# Redesigning a minibinder for Dictyostelium profilin

The starting design is a 66-residue minibinder that lays two helices and an N-terminal loop against its target, the actin-binding protein profilin from Dictyostelium. All structures and binding effects described here are computed, not measured.

Target sequence: MVAINEAFIKTNILDQNVNYIDACIIGAPEKICLGKSNNFQISNEEVKKVTEVFTLFRDAPIVIGGKSYTRTKSTASYIIAKHDTTGIALFQNNMGLIAIARYLDGTIEQENILKTLQHTILKALA

Starting binder sequence: MPYLDMENATPAEQRAQLQTYYDYLLDEFDEVAARVAAGTATSLDRFDYDYLQDALADLEERLRAQ

Backbone model:
């Protein structure tokens, strides 16, 4: 696994579109934030809750940075949600790496967001 | 394939969880595949189609190994 630091997240997520705000990567087995862009706000309690959002039969809001995001699409592997003008996307792989990005809602195609998160996790594991 | 936290699960509970995820993903795949066949698939549906194919194949392998 490569170092998941601020520069890694900037290069692989934020630089892919000017409308990305910030991002992080969570490890579900360890229940920790493995790395984040500058000023991404997530508490330890929020990290723990995020590791549980992909369980089946769950449709509760996603709380990150003290803000509650309403899911607009949710699968076993990814979640698209929003709060006001801010969108958030979460993508989880089979090893429990969860990539999270916040962006200006409606300004980036959802497929491209998910591909970016998926590719970032793949690069982290290279 | 989604991450499955099976800590404290018995082998039977682990198999049941795998089967539940498999059945759920198969239902999602069938819906997406129908839209692809009908020519109404969105770009996100095409992402889902590719991802679900790989995830289902992995879950089938894991279920066989049980």
């Amino acid at each position: 696994m490569v170092a998941i630091n601020e520069a890694f997240i900037k290069t692989n997520i934020l630089d892919q579109n000017v409308n990305y705000i910030d991002a992080c990567i969570i490890g579900a087995p360890e229940k920790i934030c493995l790395g984040k862009s500058n000023n991404f706000q997530i508490s330890n309690e929020e990290v723990k809750k995020v590791t549980e959002v992909f369980t089946l039969f769950r449709d509760a809001p996603i709380v990150i940075g003290g803000k509650s995001y309403t899911r607009t699409k949710s699968t076993a592997s990814y979640i698209i949600a929003k709060h006001d003008t801010t969108g958030i996307a979460l993508f989880q792989n089979n090893m429990g790496l969860i990539a999270i990005a916040r962006y200006l809602d409606g300004t980036i195609e959802q497929e491209n967001i998910l591909k970016t998160l998926q590719h970032t996790i793949l690069k982290a594991l290279a | 394939m989604p991450y499955l936290d099976m800590e404290n699960a018995t082998p039977a509970e682990q198999r049941a969880q795998l089967q539940t995820y498999y059945d759920y993903l198969l239902d999602e795949f069938d819906e997406v595949a129908a839209r692809v066949a009908a020519g109404t698939a969105t770009s996100l549906d095409r992402f889902d189609y590719d991802y679900l194919q790989d995830a289902l194949a992995d879950l089938e392998e894991r279920l066989r190994a049980q």

On binder helix 2, F47 rests against target Y78, F91, L114, K115 and Q118, while Y51 touches target F91 and hydrogen-bonds to S77. Binder D48 forms a salt bridge with target K73 and a hydrogen bond with Y78. Binder L44 also meets K73, and binder S43 hydrogen-bonds to target E111.

On helix 1, binder Y21 and Y24 cover target A76, and binder E28 touches target T75. The loop sets binder M1 and Y3 beside target N94. Each step mutates the parent, meaning the best design so far.

## Step 1: L44M

Once L44M is in the sequence, predicted affinity is lower. Leucine at this helix 2 position touches target K73, whereas methionine reaches Y78, Q110, E111 and L114. The wider reach brings no benefit, perhaps because a flexible side chain is costly to hold still. The parent stays.

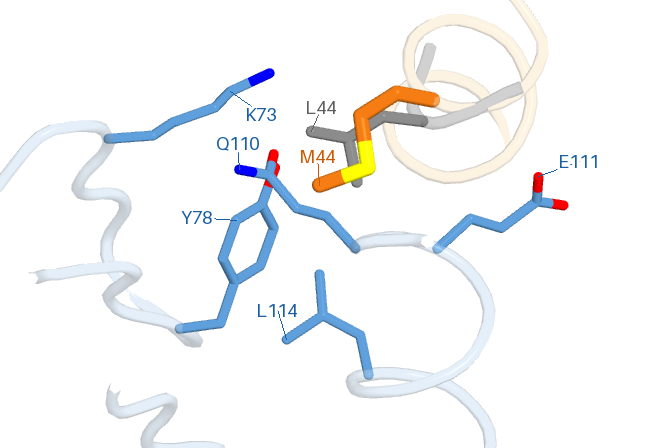
L44M beside target K73, Y78, Q110, E111 and L114, with the old side chain gray, the new one orange and target residues blue. In every panel, a dashed line is a polar contact in that particular model; the description keeps to bonds found in a majority of the models.

## Step 2: L44V

For the L44V variant, the computed strength of binding shrinks. Valine meets target Y78 and Q110 instead of K73. Binder Y24 gains target F57, but binder S43 loses its hydrogen bond to target E111. Since neither valine nor methionine matches leucine, shape seems to matter here as well as hydrophobicity. L44 stays.

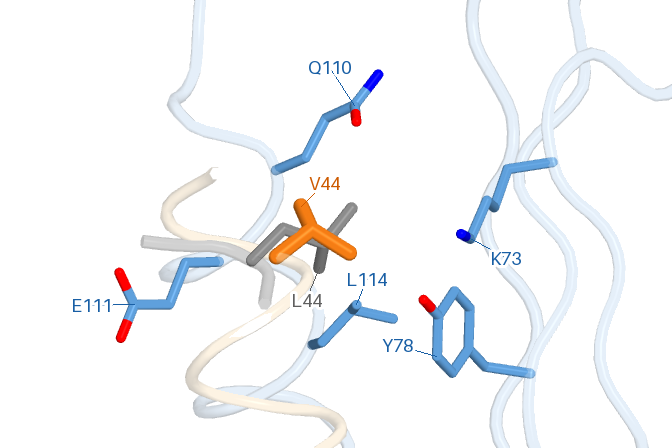
L44V with target K73, Y78, Q110, E111 and L114.

## Step 3: Y21F and F47Y

In the prediction, Y21F with F47Y seems to hurt binding. In the parent, Y21 touches target A76 and F47 fills the patch around target Y78, F91 and L114, but the variant cannot be placed reliably. A new hydroxyl may be hard to bury in that largely nonpolar patch, although removing the one at position 21 could also be responsible. Neither mutation is kept.

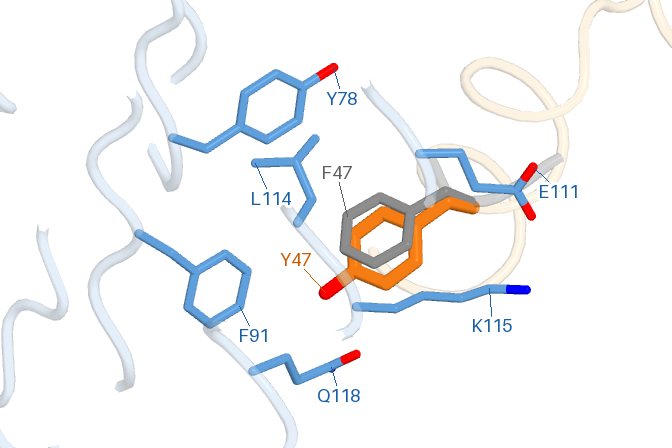
F47Y laid onto the parent's pose, among target Y78, F91, E111, L114, K115 and Q118.

## Step 4: D54G

Per the model, D54G probably boosts affinity for the target by a wide margin. Neither residue at this helix 2 position makes a lasting target contact. Elsewhere, binder L44 gains target Y78 and binder Y51 hydrogen-bonds to the backbone of target N94, while binder D48 loses its hydrogen bond to Y78.

Removing a charge or loosening the helix may let the binder settle differently, but the contacts do not explain so large a gain. This variant becomes the parent.

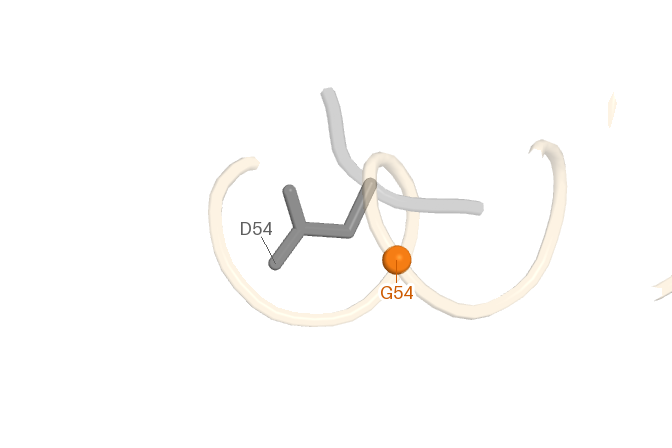
D54G, with no target residue near enough to be drawn.

## Step 5: D45T and L59G

If D45T with L59G is tested, it should come out behind the parent. Both sit on helix 2. Position 45 gives up a glancing contact with target K73, and position 59 no longer rests on target N94. The binder shifts, bringing its L4 onto target T55 and L56 but taking its Y21 off N94. Uncovering N94 is a plausible cost, though the two mutations cannot be judged separately. Both are dropped.

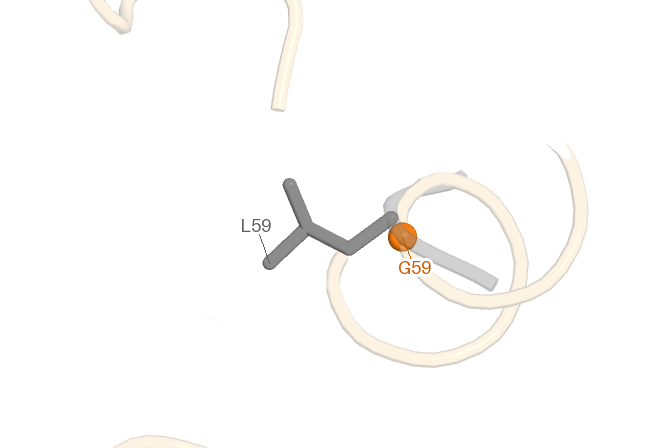
L59G, with the parent laid onto the new pose and no target residue close enough to draw.

## Step 6: E28F and L59Y

With E28F and L59Y in the sequence, affinity is expected to be much lower. Binder E28, on helix 1, touches target T75 and A76 and accepts a hydrogen bond from the A76 backbone. Phenylalanine cannot make that bond and keeps only T75. Tyrosine at 59 loses leucine's contact with target N94, and the binder moves. Either loss could matter, and the parent stands.

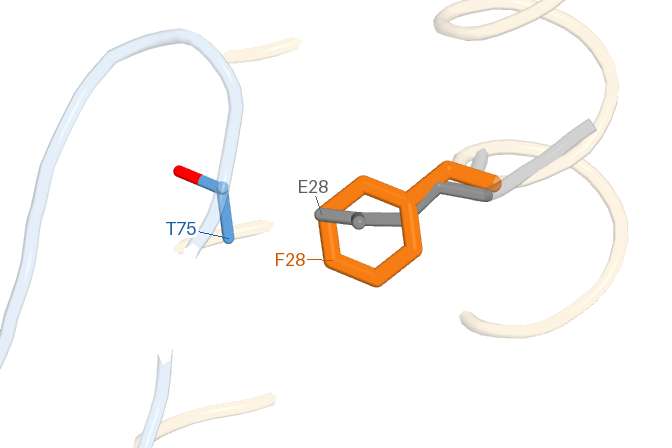
E28F near target T75, with the parent laid onto the new pose.

## Step 7: A55L and L59M

For the variant with A55L and L59M, modelled binding weakens sharply. In the parent, helix 2 holds target N94 through a hydrogen bond from the A55 backbone and through packing by L59. In the shifted variant, L55 only grazes target S77, M59 has no stable partner, and binder Y21 leaves N94 too. A small residue at 55 may be what lets the helix approach this target loop. Neither mutation is retained.

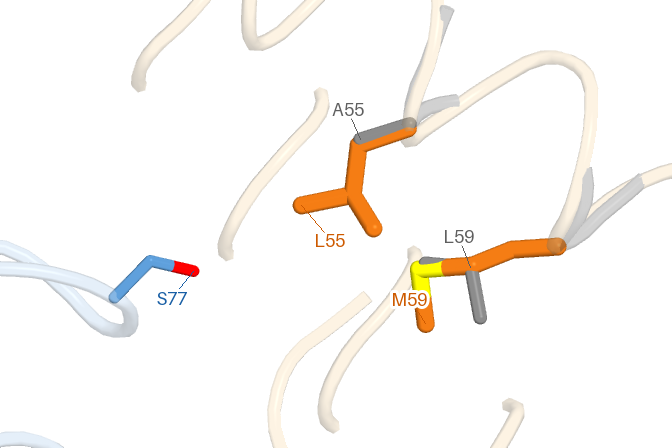
A55L and L59M with target S77, the parent laid onto the new pose.

## Step 8: M6F and D48P

The pairing of M6F with D48P seems to help predicted binding. Loop position 6 has no steady target contact before or after. On helix 2, D48 hydrogen-bonds to target S77 and touches Y78, whereas proline lies against T75, S77 and Y78. As the pose adjusts, binder Y51 trades target F91 for A76 and Q92, hydrogen-bonding to the latter.

Proline often disrupts helices, but its compact, uncharged ring may suit this surface better than a carboxylate does. Its effect is not isolated from that of M6F, and both enter the parent.

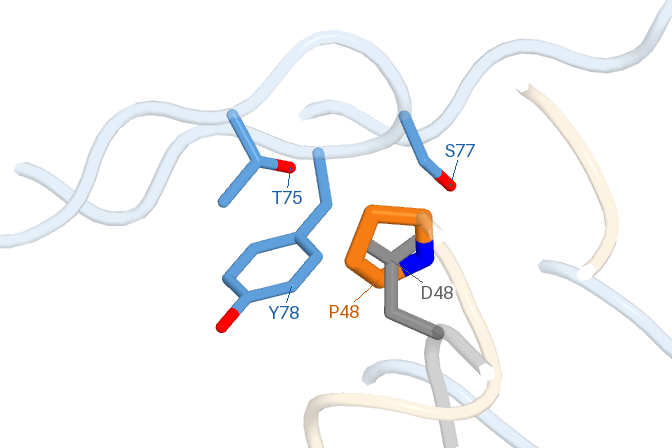
D48P against target T75, S77 and Y78.

## Step 9: L44A

According to the model, L44A probably lowers affinity greatly. Binder L44 now contacts target K73, Y78, Q110 and E111, and with alanine no dependable pose emerges. A methyl group is presumably too short to cover the tyrosine ring and the nonpolar stems of its neighbors. The parent keeps leucine.

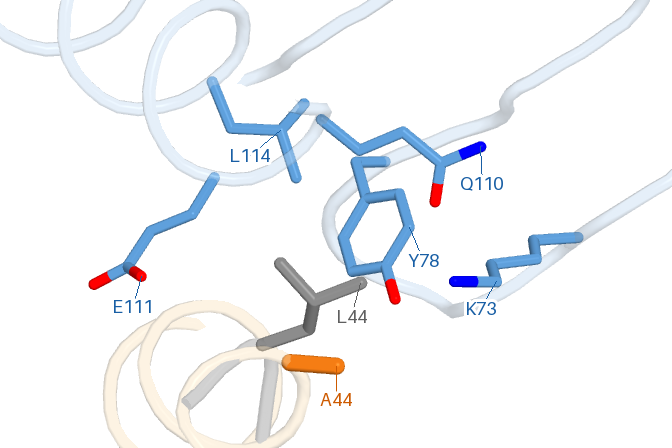
L44A laid onto the parent's pose, with target K73, Y78, Q110, E111 and L114.

## Step 10: M1Q and L4E

If tested, M1Q with L4E should come out about level with the parent. Position 1 loses a faint contact with target F57, and position 4 gains an equally faint one with target L56. These loop side chains appear to contribute little in this pose, so polar replacements are tolerated. The parent is unchanged.

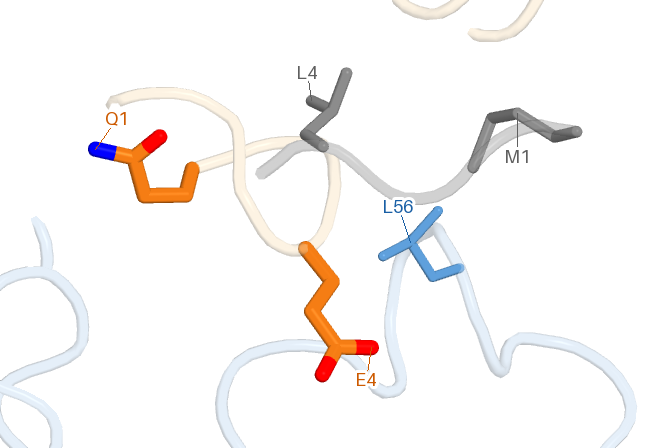
M1Q and L4E with target L56, the parent laid onto the new pose.

## Step 11: E7P and Y24A

Once E7P and Y24A are in place, predicted affinity is higher. Neither original residue has a stable target contact in the parent. The new loop proline rests on target P29, and the helix 1 alanine brushes target A76. The binder repositions: its M1 backbone hydrogen-bonds to target T55 and its Y3 meets target F54 and T55, although its L44 leaves K73 and E111.

Proline may steady the loop, and the smaller residue at 24 may make room for the new fit. The pair is carried forward together.

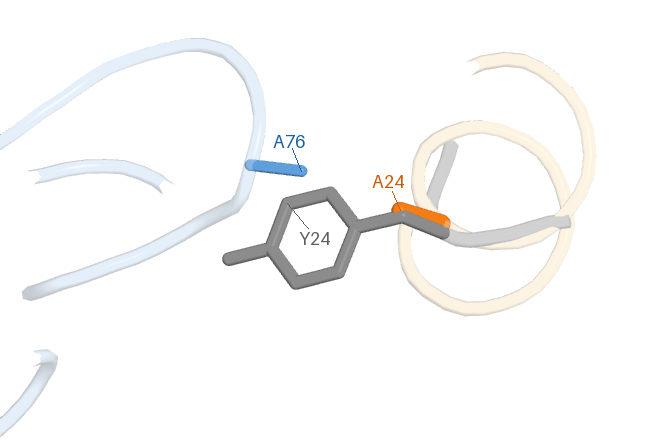
Y24A beside target A76, with the parent laid onto the new pose.

## Step 12: E28F

For E28F alone, the computed strength of binding falls steeply. Binder E28 now hydrogen-bonds to target T75 and S77 and to the backbone of A76 and S77. Phenylalanine can replace none of these bonds, which probably explains why the variant has no reliable placement. Unlike step 6, this result can be assigned to position 28. Glutamate stays.

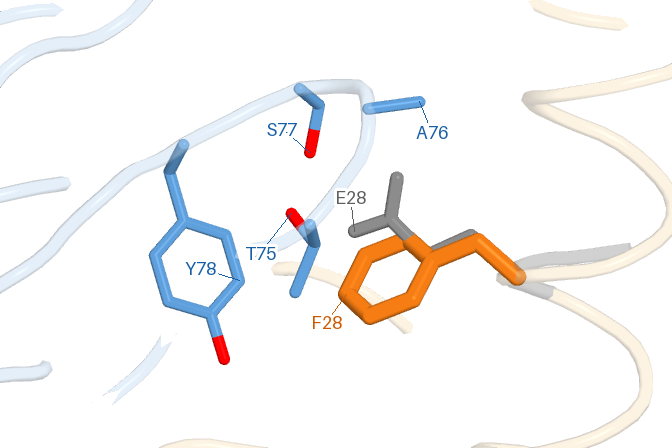
E28F laid onto the parent's pose, with target T75, A76, S77 and Y78.

## Step 13: L44I and L52I

Together, L44I and L52I appear to hurt modelled binding. Position 44 keeps target Y78 but exchanges Q110 for E111 and L114. Position 52 goes from skimming target S77 to resting on A76. The pose shifts, and binder M1 and Y3 lose their hold on target T55. Two beta-branched residues may suit helix 2 less well than leucines, though neither can be blamed alone. Both are discarded.

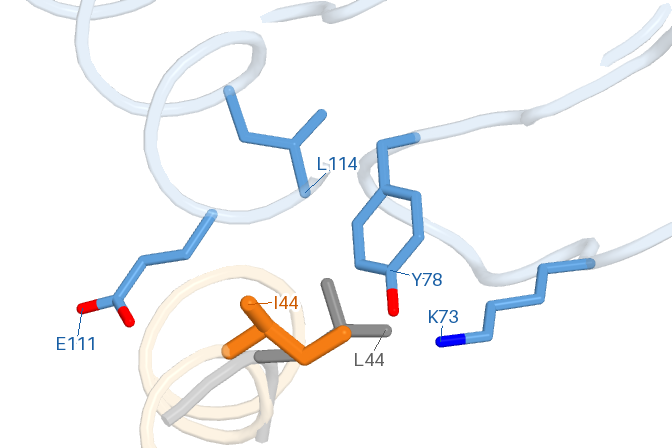
L44I with target K73, Y78, E111 and L114, the parent laid onto the new pose.

## Step 14: Y3Q and F47H

Per the model, Y3Q with F47H probably lowers affinity. Binder Y3 lies on target F54, T55 and A76 and hydrogen-bonds to the F54 backbone. Glutamine instead touches target A28 and P29, bonding to T55 through its own backbone. Histidine at 47 retains target Y78, F91 and L114 but loses K115 and Q118, and the binder shifts. Both mutations reduce aromatic surface, which may account for the decline. The parent remains.

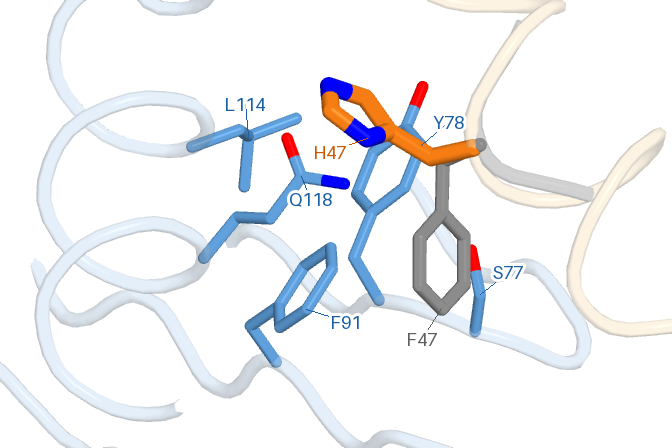
F47H with target S77, Y78, F91, L114 and Q118, the parent laid onto the new pose.

## Step 15: M1W and L59T

In a test, M1W with L59T is expected to fall behind the parent. Tryptophan reaches target M95, but the backbone hydrogen bond from position 1 to target T55 disappears. Threonine only grazes target N94, where leucine sat firmly. Binder Y21 gains a bond to the N94 backbone, which apparently cannot offset these losses and binder Y3 leaving target F54, T55 and A76. Neither mutation is kept.

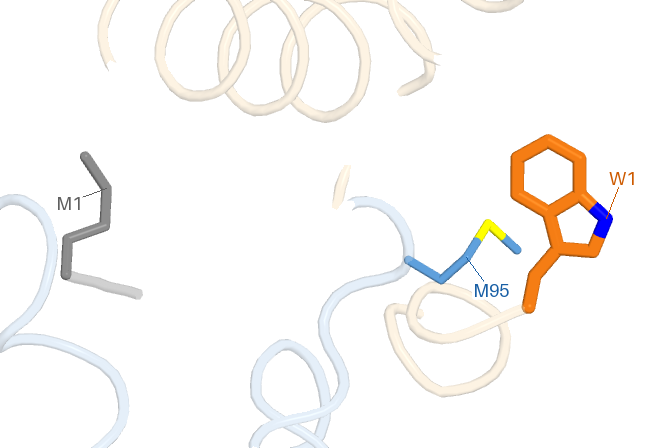
M1W beside target M95, with the parent laid onto the new pose.

## Step 16: A24M and Y51M

Once A24M and Y51M are in the sequence, predicted affinity is much lower. Position 24 moves from brushing target A76 to touching F57. Binder Y51 lies against target F91 and Q118, whereas methionine turns to A76, S77, Q92 and N94. The pose changes, and binder M1 and Y3 lose their contacts with target T55. Added bulk at 24, the missing ring at 51, or both may be responsible. The parent stays.

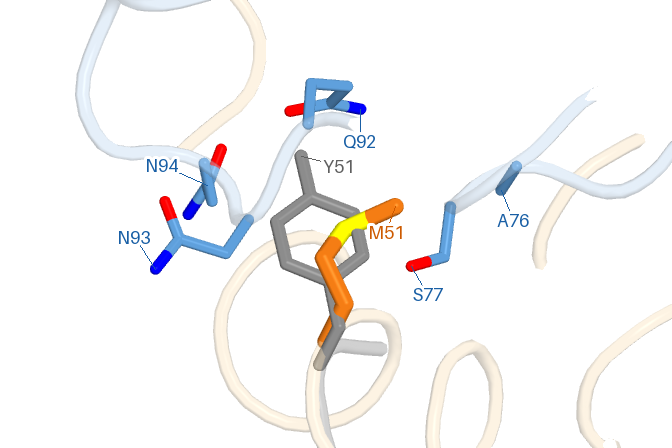
Y51M with target A76, S77, Q92, N93 and N94, the parent laid onto the new pose.

## The final design

The best design is the parent formed in step 11, carrying M6F, E7P, Y24A, D48P and D54G. It is predicted to bind far better than the start, and its interface is modelled with confidence.

Final binder sequence: MPYLDFPNATPAEQRAQLQTYYDALLDEFDEVAARVAAGTATSLDRFPYDYLQGALADLEERLRAQ

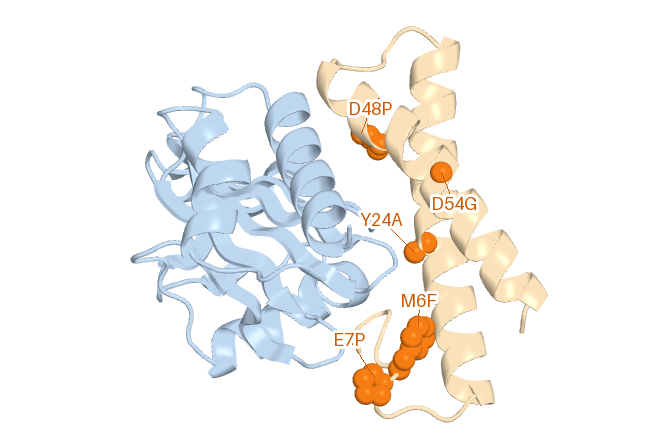
The final complex, with the target pale blue, the binder pale orange and side chains that differ from the start as orange spheres.

## What this target wants from a binder

The predictions favor glutamate at binder position 28, hydrogen-bonding to the target loop from T75 to S77, and leucine at 44, against target Y78 and Q110. Single mutations support both: phenylalanine at 28 and methionine, valine or alanine at 44 are all disfavored. Glycine is also strongly preferred to aspartate at 54, for reasons the contacts leave unclear.

The remaining evidence comes from paired mutations and is less specific. It favors keeping the aromatic binder residues F47 and Y51 over target F91 and Q118, and binder Y3 against target F54 and T55. A small A55 and a nonpolar L59 on the binder appear to suit target N94. F6 with P48, and P7 with A24, are favored as pairs.

The changes to avoid are those that strip away these hydrogen bonds and rings or crowd positions 24 and 55. New contacts alone are a poor guide, since many variants gain some while their predicted binding weakens.